The target is bacterial ubiquitinyl hydrolase 1.

Target sequence: MRLWHSELIPFLPKSQLLAQWRELNSIFKKQDQHILINYIYEYPKEDLYCYTALVLEEMRNRHINIRTIDKMEHYFENVQPSSIYEPFKQHHDIQYLTICYFNLLEKYIRGQKDFTSDQFENLKHFYEEKKEQLN

Starting nanobody sequence, numbered sequentially like the target: EVQLVESGGGVVQPGGSLRLSCAASGFKLSFYDMYWYRQAAGIERELIAAIYIGGSTYYVDSVKGRFTISRDNSENTMYLQMNSLRAEDTGLYYCARLKIIGASTDDLDNFIWGQGTLVTVSS

Backbone model:
């Protein structure tokens, strides 16, 4: 269980995007404790709201149907963000981006079915540009 | 029960302004993509603006720069600020939400609609 770096959401293969939505709903329902995600509870709830909005926006762009958001609505019932912002900014840094990129690269190399060469090339291009900006 | 109620329509001269409101009940507006449609006499409803859960917006070319979609989460209300109104903006204005998140917006049956508010732009 992990949250992919927020900037990588548009580049996820469909299976990883759907898995991220399921993991978010598990967090909304159970407030899961896991070494890879526990940092999220040190941020305002608004950060997870903004992260969830990125996932939902990408699912909409891909025409993925969602029957209900009941767990999300309950979890955020008292949360009123004034604006959408970059979630988890300190944790989701270039080092975390690199870790997430190489995890997705490994999935691609192992022949993950729904990770096309075009999707991977888009991901690779984004990662290389992001690294160059920090040089 | 999910309901949408539009208000703020009226008669205005060309070049004038109106602000439409869409009050939502039965759901939190901030968790859904929200849409404005307009219907002129003898024409199908057309999408004119959207505000998405992530805060990004869409406008049809004929209203870009003149109309601004926004929402107030504390009032559970969406707005359409309409400036520099033209005669061709005359029509019935509807707010809408998809019945199922991610469904096609090309099928008007996929929406939950308000009753509409009439905007008339005339001298």
């Amino acid at each position: 269980m992990r949250l992919w770096h927020s900037e990588l959401i548009p580049f996820l293969p469909k299976s990883q995007l759907l898995a991220q939505w399921r993991e978010l709903n598990s967090i909304f329902k159970k407030q899961d404790q896991h070494i890879l995600i526990n940092y999220i509870y040190e941020y305002p709830k608004e950060d997870l709201y903004c992260y969830t909005a990125l996932v939902l926006e990408e699912m909409r762009n891909r025409h993925i149907n969602i029957r209900t958001i009941d767990k999300m609505e309950h979890y955020f019932e008292n949360v009123q963000p004034s604006s959408i912002y970059e979630p988890f900014k300190q944790h989701h840094d270039i080092q975390y981006l690199t870790i997430c990129y190489f995890n997705l690269l490994e999935k691609y190399i192992r022949g993950q079915k729904d990770f096309t060469s075009d999707q991977f090339e888009n991901l690779k291009h984004f990662y290389e540009e992001k690294k160059e900006q920090l040089n | 029960e999910v309901q949408l109620v539009e208000s703020g329509g009226g008669v205005v001269q060309p070049g004038g302004s109106l602000r439409l409101s869409c009050a939502a009940s039965g759901f939190k507006l901030s968790f859904y993509d929200m849409y404005w449609y307009r219907q002129a006499a003898g024409i199908e409803r057309e999408l004119i603006a959207a505000i998405y859960i992530g805060g990004s917006t869409y406008y049809v070319d004929s209203v870009k720069g003149r109309f601004t979609i926004s929402r107030d989460n504390s009032e559970n209300t969406m707005y359409l600020q309409m400036n520099s109104l033209r005669a061709e903006d005359t029509g019935l204005y509807y707010c809408a939400r998809l019945k199922i998140i991610g469904a096609s917006t090309d099928d008007l049956d996929n929406f939950i609609w308000g009753q509409g508010t009439l905007v008339t732009v005339s001298s």

All structures and binding outcomes here are computed predictions, with no measurements behind them.

The first candidate, G102L in CDR3, is predicted to bind about as tightly as the starting design, which remains the incumbent. Glycine only grazes the target's H63, I64 and N65, whereas leucine packs against its M59, R60 and I66. Losses elsewhere may cancel that gain: binder K28 stops packing on target E77, and binder I100 and A103 lose their contacts with target N65.

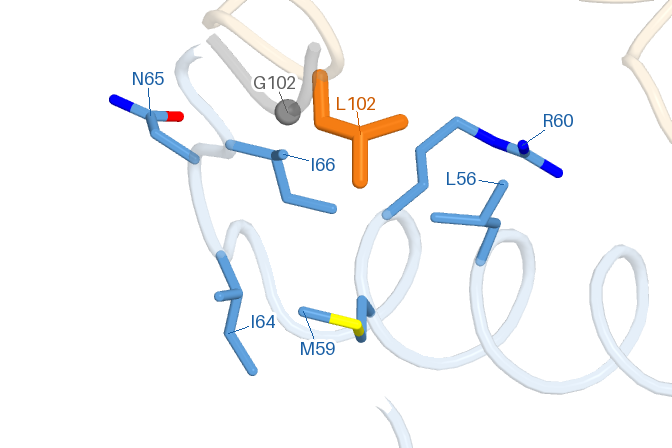
G102L is shown near target M59, R60 and I66, with the old side chain gray, the new one orange and target residues blue. Throughout, dashed lines are the polar contacts of just the one model drawn; the description keeps to bonds found in a majority of the models.

Per the model, binding after S30D in CDR1 moves downward relative to the incumbent. The backbone hydrogen bond from position 30 to target Y49 disappears, as do binder K28's packing on target E77 and binder S56's bond to target E57. A negative charge may be poorly suited to this site.

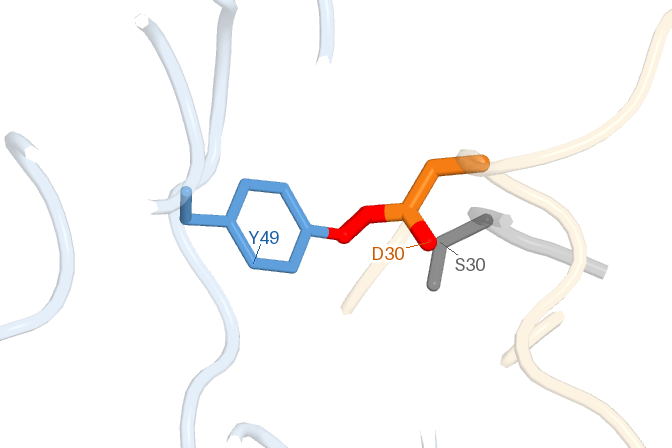
S30D is shown beside target Y49.

Combining D33Q in CDR1 with Y52D and S56Y in CDR2 is predicted to be a large setback. In the incumbent, D33 forms a salt bridge with target R60, Y52 lies against that arginine, and S56 hydrogen-bonds to target E57. The candidate cannot be placed reliably on the target, and no single mutation can be blamed.

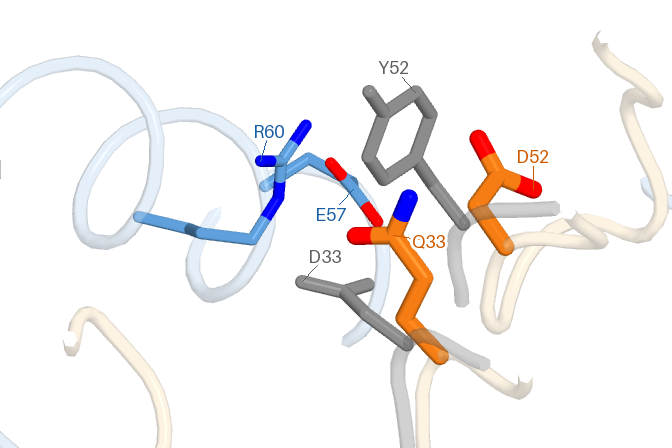
D33Q and Y52D are shown with target E57 and R60.

The variant carrying S30R, I101Q and G102L is predicted to bind more tightly, and becomes the incumbent. R30 keeps the backbone bond to target Y49, packs against that residue, and hydrogen-bonds to the backbone of target F76, E77 and V79. Q101 still touches target I69 but gives up isoleucine's packing and backbone bond with target I66, while L102 covers target M59, R60 and I66.

Elsewhere, the backbones of binder G54 and G55 bond to target E57, and that of framework N73 to target Q80. Binder K28 releases target E77, and binder Y32 loses its bond to target E73. G102L alone is neutral, so the gain probably involves at least one of the other mutations.

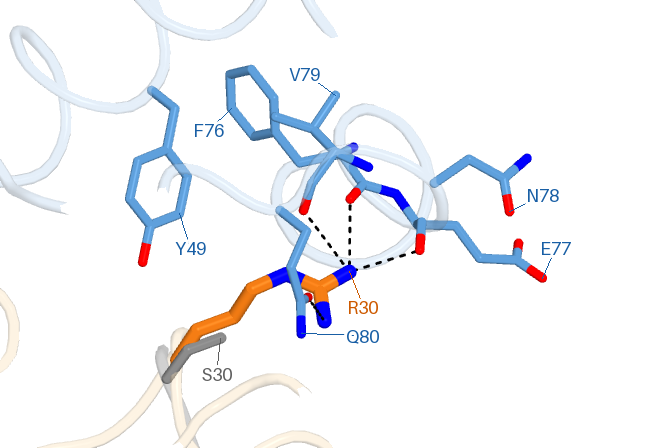
S30R is shown with target Y49 and the stretch from F76 to Q80.

After R30N, Y52D and A103H, modelled binding moves sharply downward. These mutations replace the arginine that reaches the target backbone, the ring resting on target E57 and R60, and an alanine at the edge of target N65. No dependable complex emerges, so the new contacts are unknown.

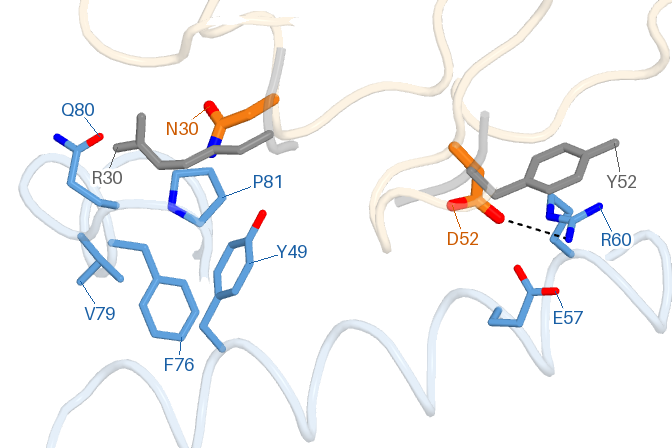
R30N and Y52D are shown with target Y49, E57, R60 and F76.

R30F is predicted to be a large improvement, and is carried forward. Phenylalanine gives up arginine's bonds to the backbone of target F76, E77 and V79, but keeps both interactions with target Y49 and adds packing on target P81. Binder Y32 regains its bond to target E73, and binder N73 bonds to the P81 backbone. Aromatic rings pack well against tyrosine and proline, which plausibly outweighs the lost polar contacts.

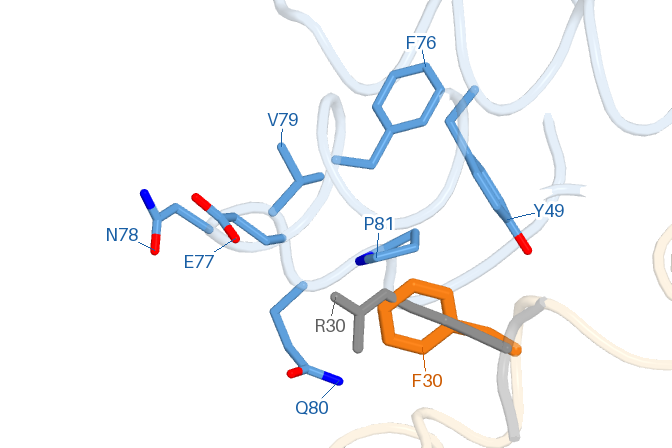
R30F is shown among target Y49, F76, V79 and P81.

The candidate with Y32T, G54Y and S56R is expected to bind far less tightly than the incumbent. Y32 had packed on target I69 and E73 and bonded to the latter, while G54 and S56 both bonded to target E57. Altering both patches may be too disruptive, but there is no trustworthy pose to confirm this.

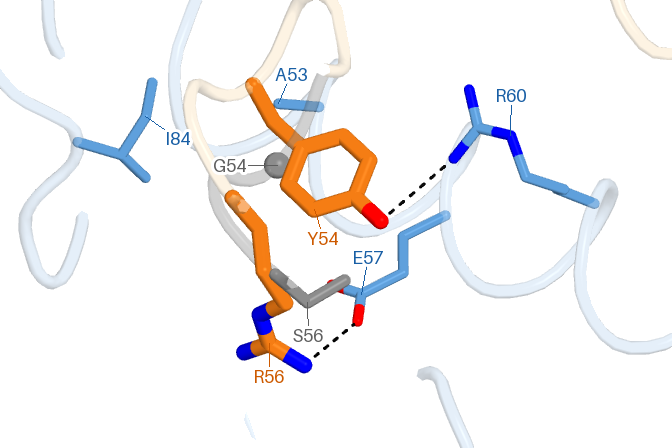
G54Y and S56R are shown with target A53, E57, R60 and I84.

Computed binding after Y52K moves neither up nor down, and the incumbent stays. Lysine preserves tyrosine's packing on target E57 and R60 and adds a hydrogen bond to target N61, while the backbone of binder A103 bonds to R60. These extra polar contacts bring no evident benefit.

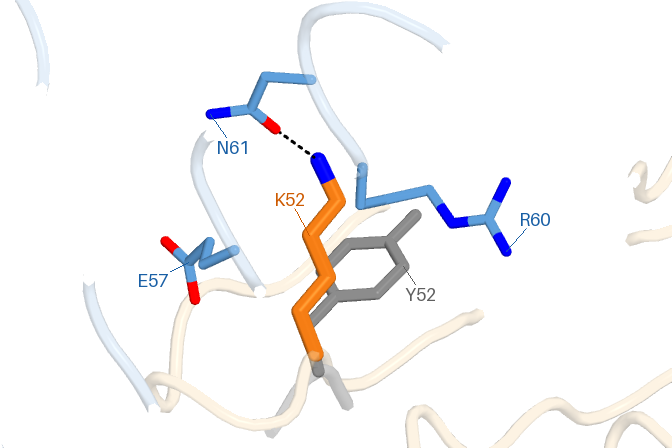
Y52K is shown with target E57, R60 and N61.

L102Y is likely a large setback for predicted binding. Tyrosine keeps leucine's contacts with target R60 and I66 but trades target M59 for L56. The larger, rigid ring may fit this site less well than a branched aliphatic chain.

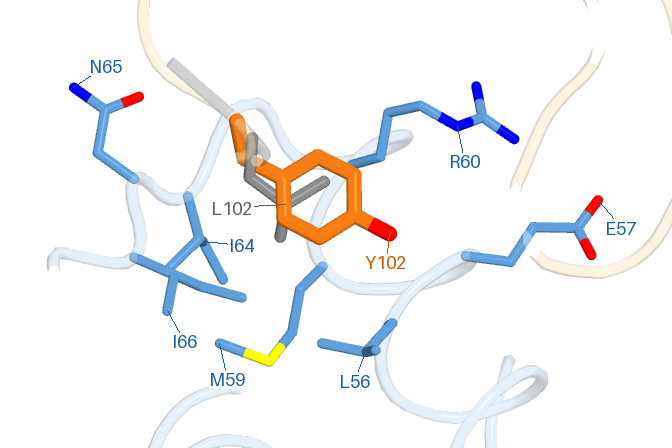
L102Y is shown among target L56, M59, R60 and I66.

The L102Q variant is predicted to bind much less tightly than the incumbent. Glutamine hydrogen-bonds to the backbone of target L56 and R60 and packs on target R60 and I66, but loses M59. The new bonds probably do not repay the cost of drawing an amide out of water.

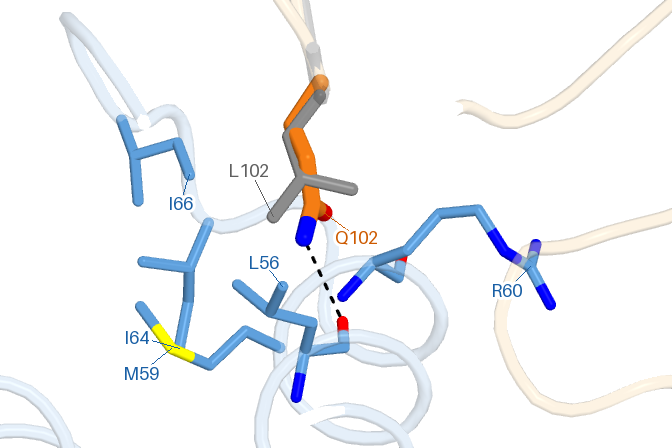
L102Q is shown with target L56, M59, R60 and I66.

Per the model, binding after L102A falls steeply. Alanine reaches only target R60, leaving M59 and I66. Binder Q101 gains packing and a backbone bond with target I66, and binder F31 picks up target I69, without making up the loss. Together, these substitutions suggest that the incumbent depends on both leucine's size and its nonpolar character.

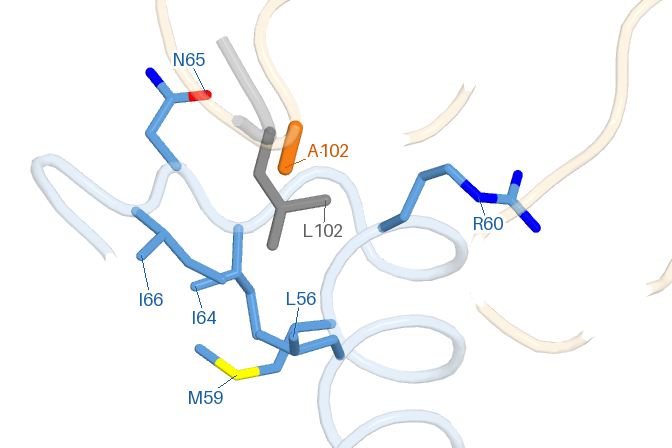
L102A is shown near target M59, R60 and I66.

Y52K with S56N and S104E is computed to be a large setback. K52 now only skims target E57 and N61. N56 keeps serine's bond to target E57, but binder G54 loses its own. E104, like the serine before it, makes only glancing contact around target N65. Because Y52K alone is tolerated, the other mutations or the combination are probably responsible.

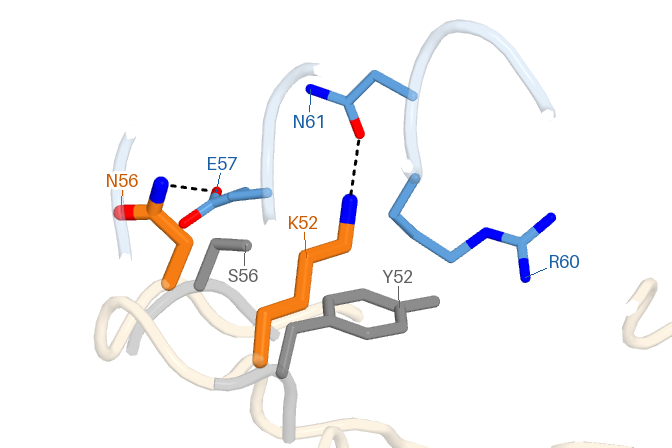
Y52K and S56N are shown with target E57, R60 and N61.

The candidate combining F30L, F31Y and S104Q is predicted to bind far more weakly than the incumbent. L30 holds target Y49 but loses P81. Y31 keeps target M72, E73 and F76, exchanges Y49 for I69, and bonds to the F76 backbone. Q104 gains a bond to target N65, while binder Y32 stops packing on target E73. Lost packing may outweigh the new hydrogen bonds, though no mutation is isolated.

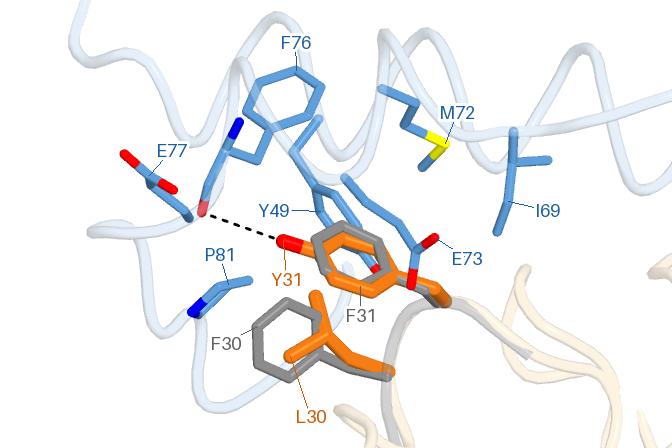
F31Y and F30L are shown with target Y49, I69, M72, E73, F76 and P81.

Modelled binding after Y52F stays about level, so the incumbent is retained. Phenylalanine rests on target R60 but no longer on E57, and binder D33 loses its salt bridge to R60. Neither the hydroxyl nor that bridge appears essential in this setting.

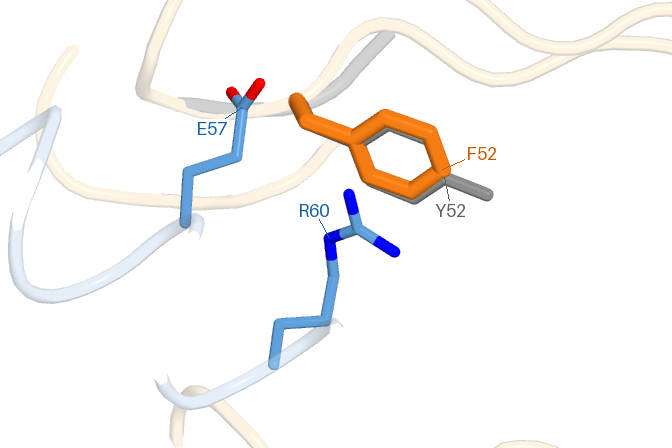
Y52F is shown beside target E57 and R60.

Together, F30K, Q101M and L102G are a predicted setback. K30 bonds to the target backbone much as arginine did, but forfeits the ring's packing on target Y49 and P81. G102 gives up leucine's packing, while M101 adds target L56 and I66, including a backbone bond to I66. Binder I100 gains target N65, but binder G54 and S56 lose their bonds to target E57, and Y32 its packing on target E73. Methionine may partly fill the space that leucine vacates.

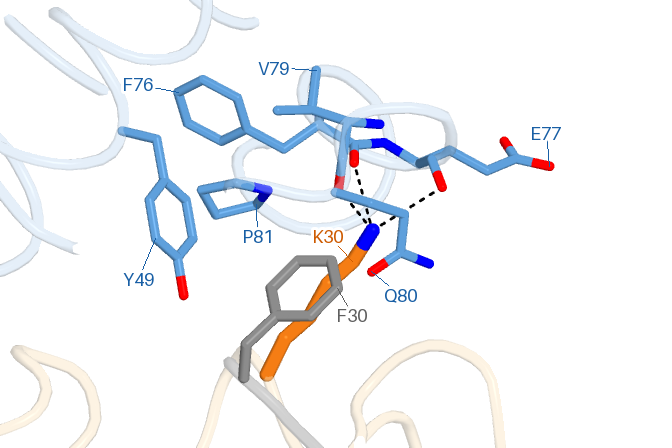
F30K is shown with target Y49, F76, E77, V79 and P81.

The variant with Q101M alone is expected to bind far less tightly than the incumbent. Methionine keeps target I69 and adds I66, while binder N73 loses its backbone bond to target Q80. These contacts do not explain so large a drop. Competition with binder L102 is one possibility, since the loss is milder in the preceding candidate, which lacks that leucine.

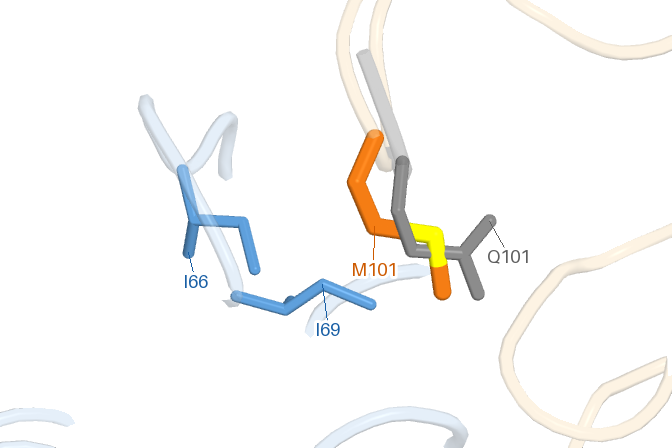
Q101M is shown with target I66 and I69.

Per the model, binding after F31I, Y52F and I53V moves upward, and all three mutations are kept. I31 retains target M72, E73 and F76 and trades Y49 for I69. V53 adds target Y49 to its contacts with A53 and L56, and F52 keeps only target R60. Binder F30 gains target F76, and binder Q101 gains target I66. Hydrogen bonds are lost from binder G54 and S56 to target E57, and from binder N73 to target Q80. With Y52F neutral alone, repacking around positions 31 and 53 is a plausible cause.

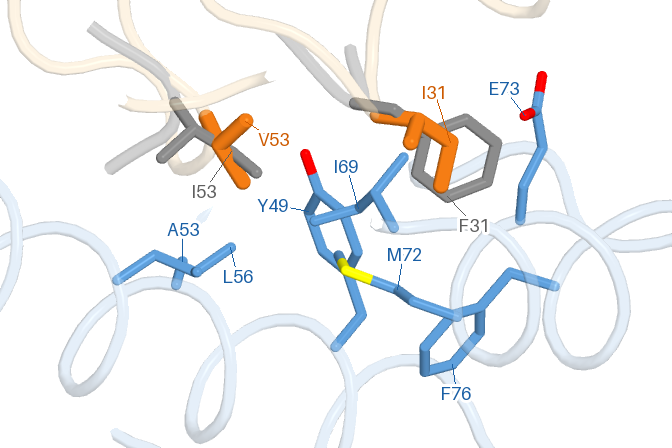
F31I and I53V are shown with target Y49, A53, L56, I69, M72, E73 and F76.

This candidate is the best design overall, and is predicted to bind far better than the starting nanobody, with a confidently modelled interface. It carries S30F, F31I, Y52F, I53V, I101Q and G102L.

Final sequence: EVQLVESGGGVVQPGGSLRLSCAASGFKLFIYDMYWYRQAAGIERELIAAIFVGGSTYYVDSVKGRFTISRDNSENTMYLQMNSLRAEDTGLYYCARLKIQLASTDDLDNFIWGQGTLVTVSS

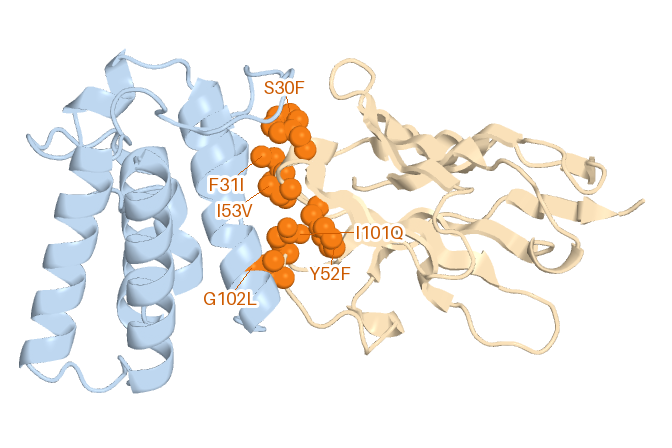
The final complex is shown with the target pale blue, the binder pale orange and the side chains that differ from the start as orange spheres.

The predictions favor well-fitted nonpolar packing over added hydrogen bonds. In CDR1, they favor phenylalanine at 30 against target Y49, F76, V79 and P81, and a hydrophobic residue such as isoleucine at 31 against target I69, M72, E73 and F76. Binder Y32 and D33 supply polar links to target E73 and R60, although neither is tested alone. In CDR2, a compact aliphatic residue at 53 meets target Y49, A53 and L56, while position 52 accepts tyrosine, phenylalanine or lysine lying along target R60. In CDR3, the preferred pairing is glutamine at 101 with leucine at 102, which covers target M59, R60 and I66.

The predictions argue against aspartate at 30, methionine at 101 beside L102, and replacing that leucine with a small, polar or aromatic side chain. Aspartate at 52 is also suspect, though it appears only alongside other mutations.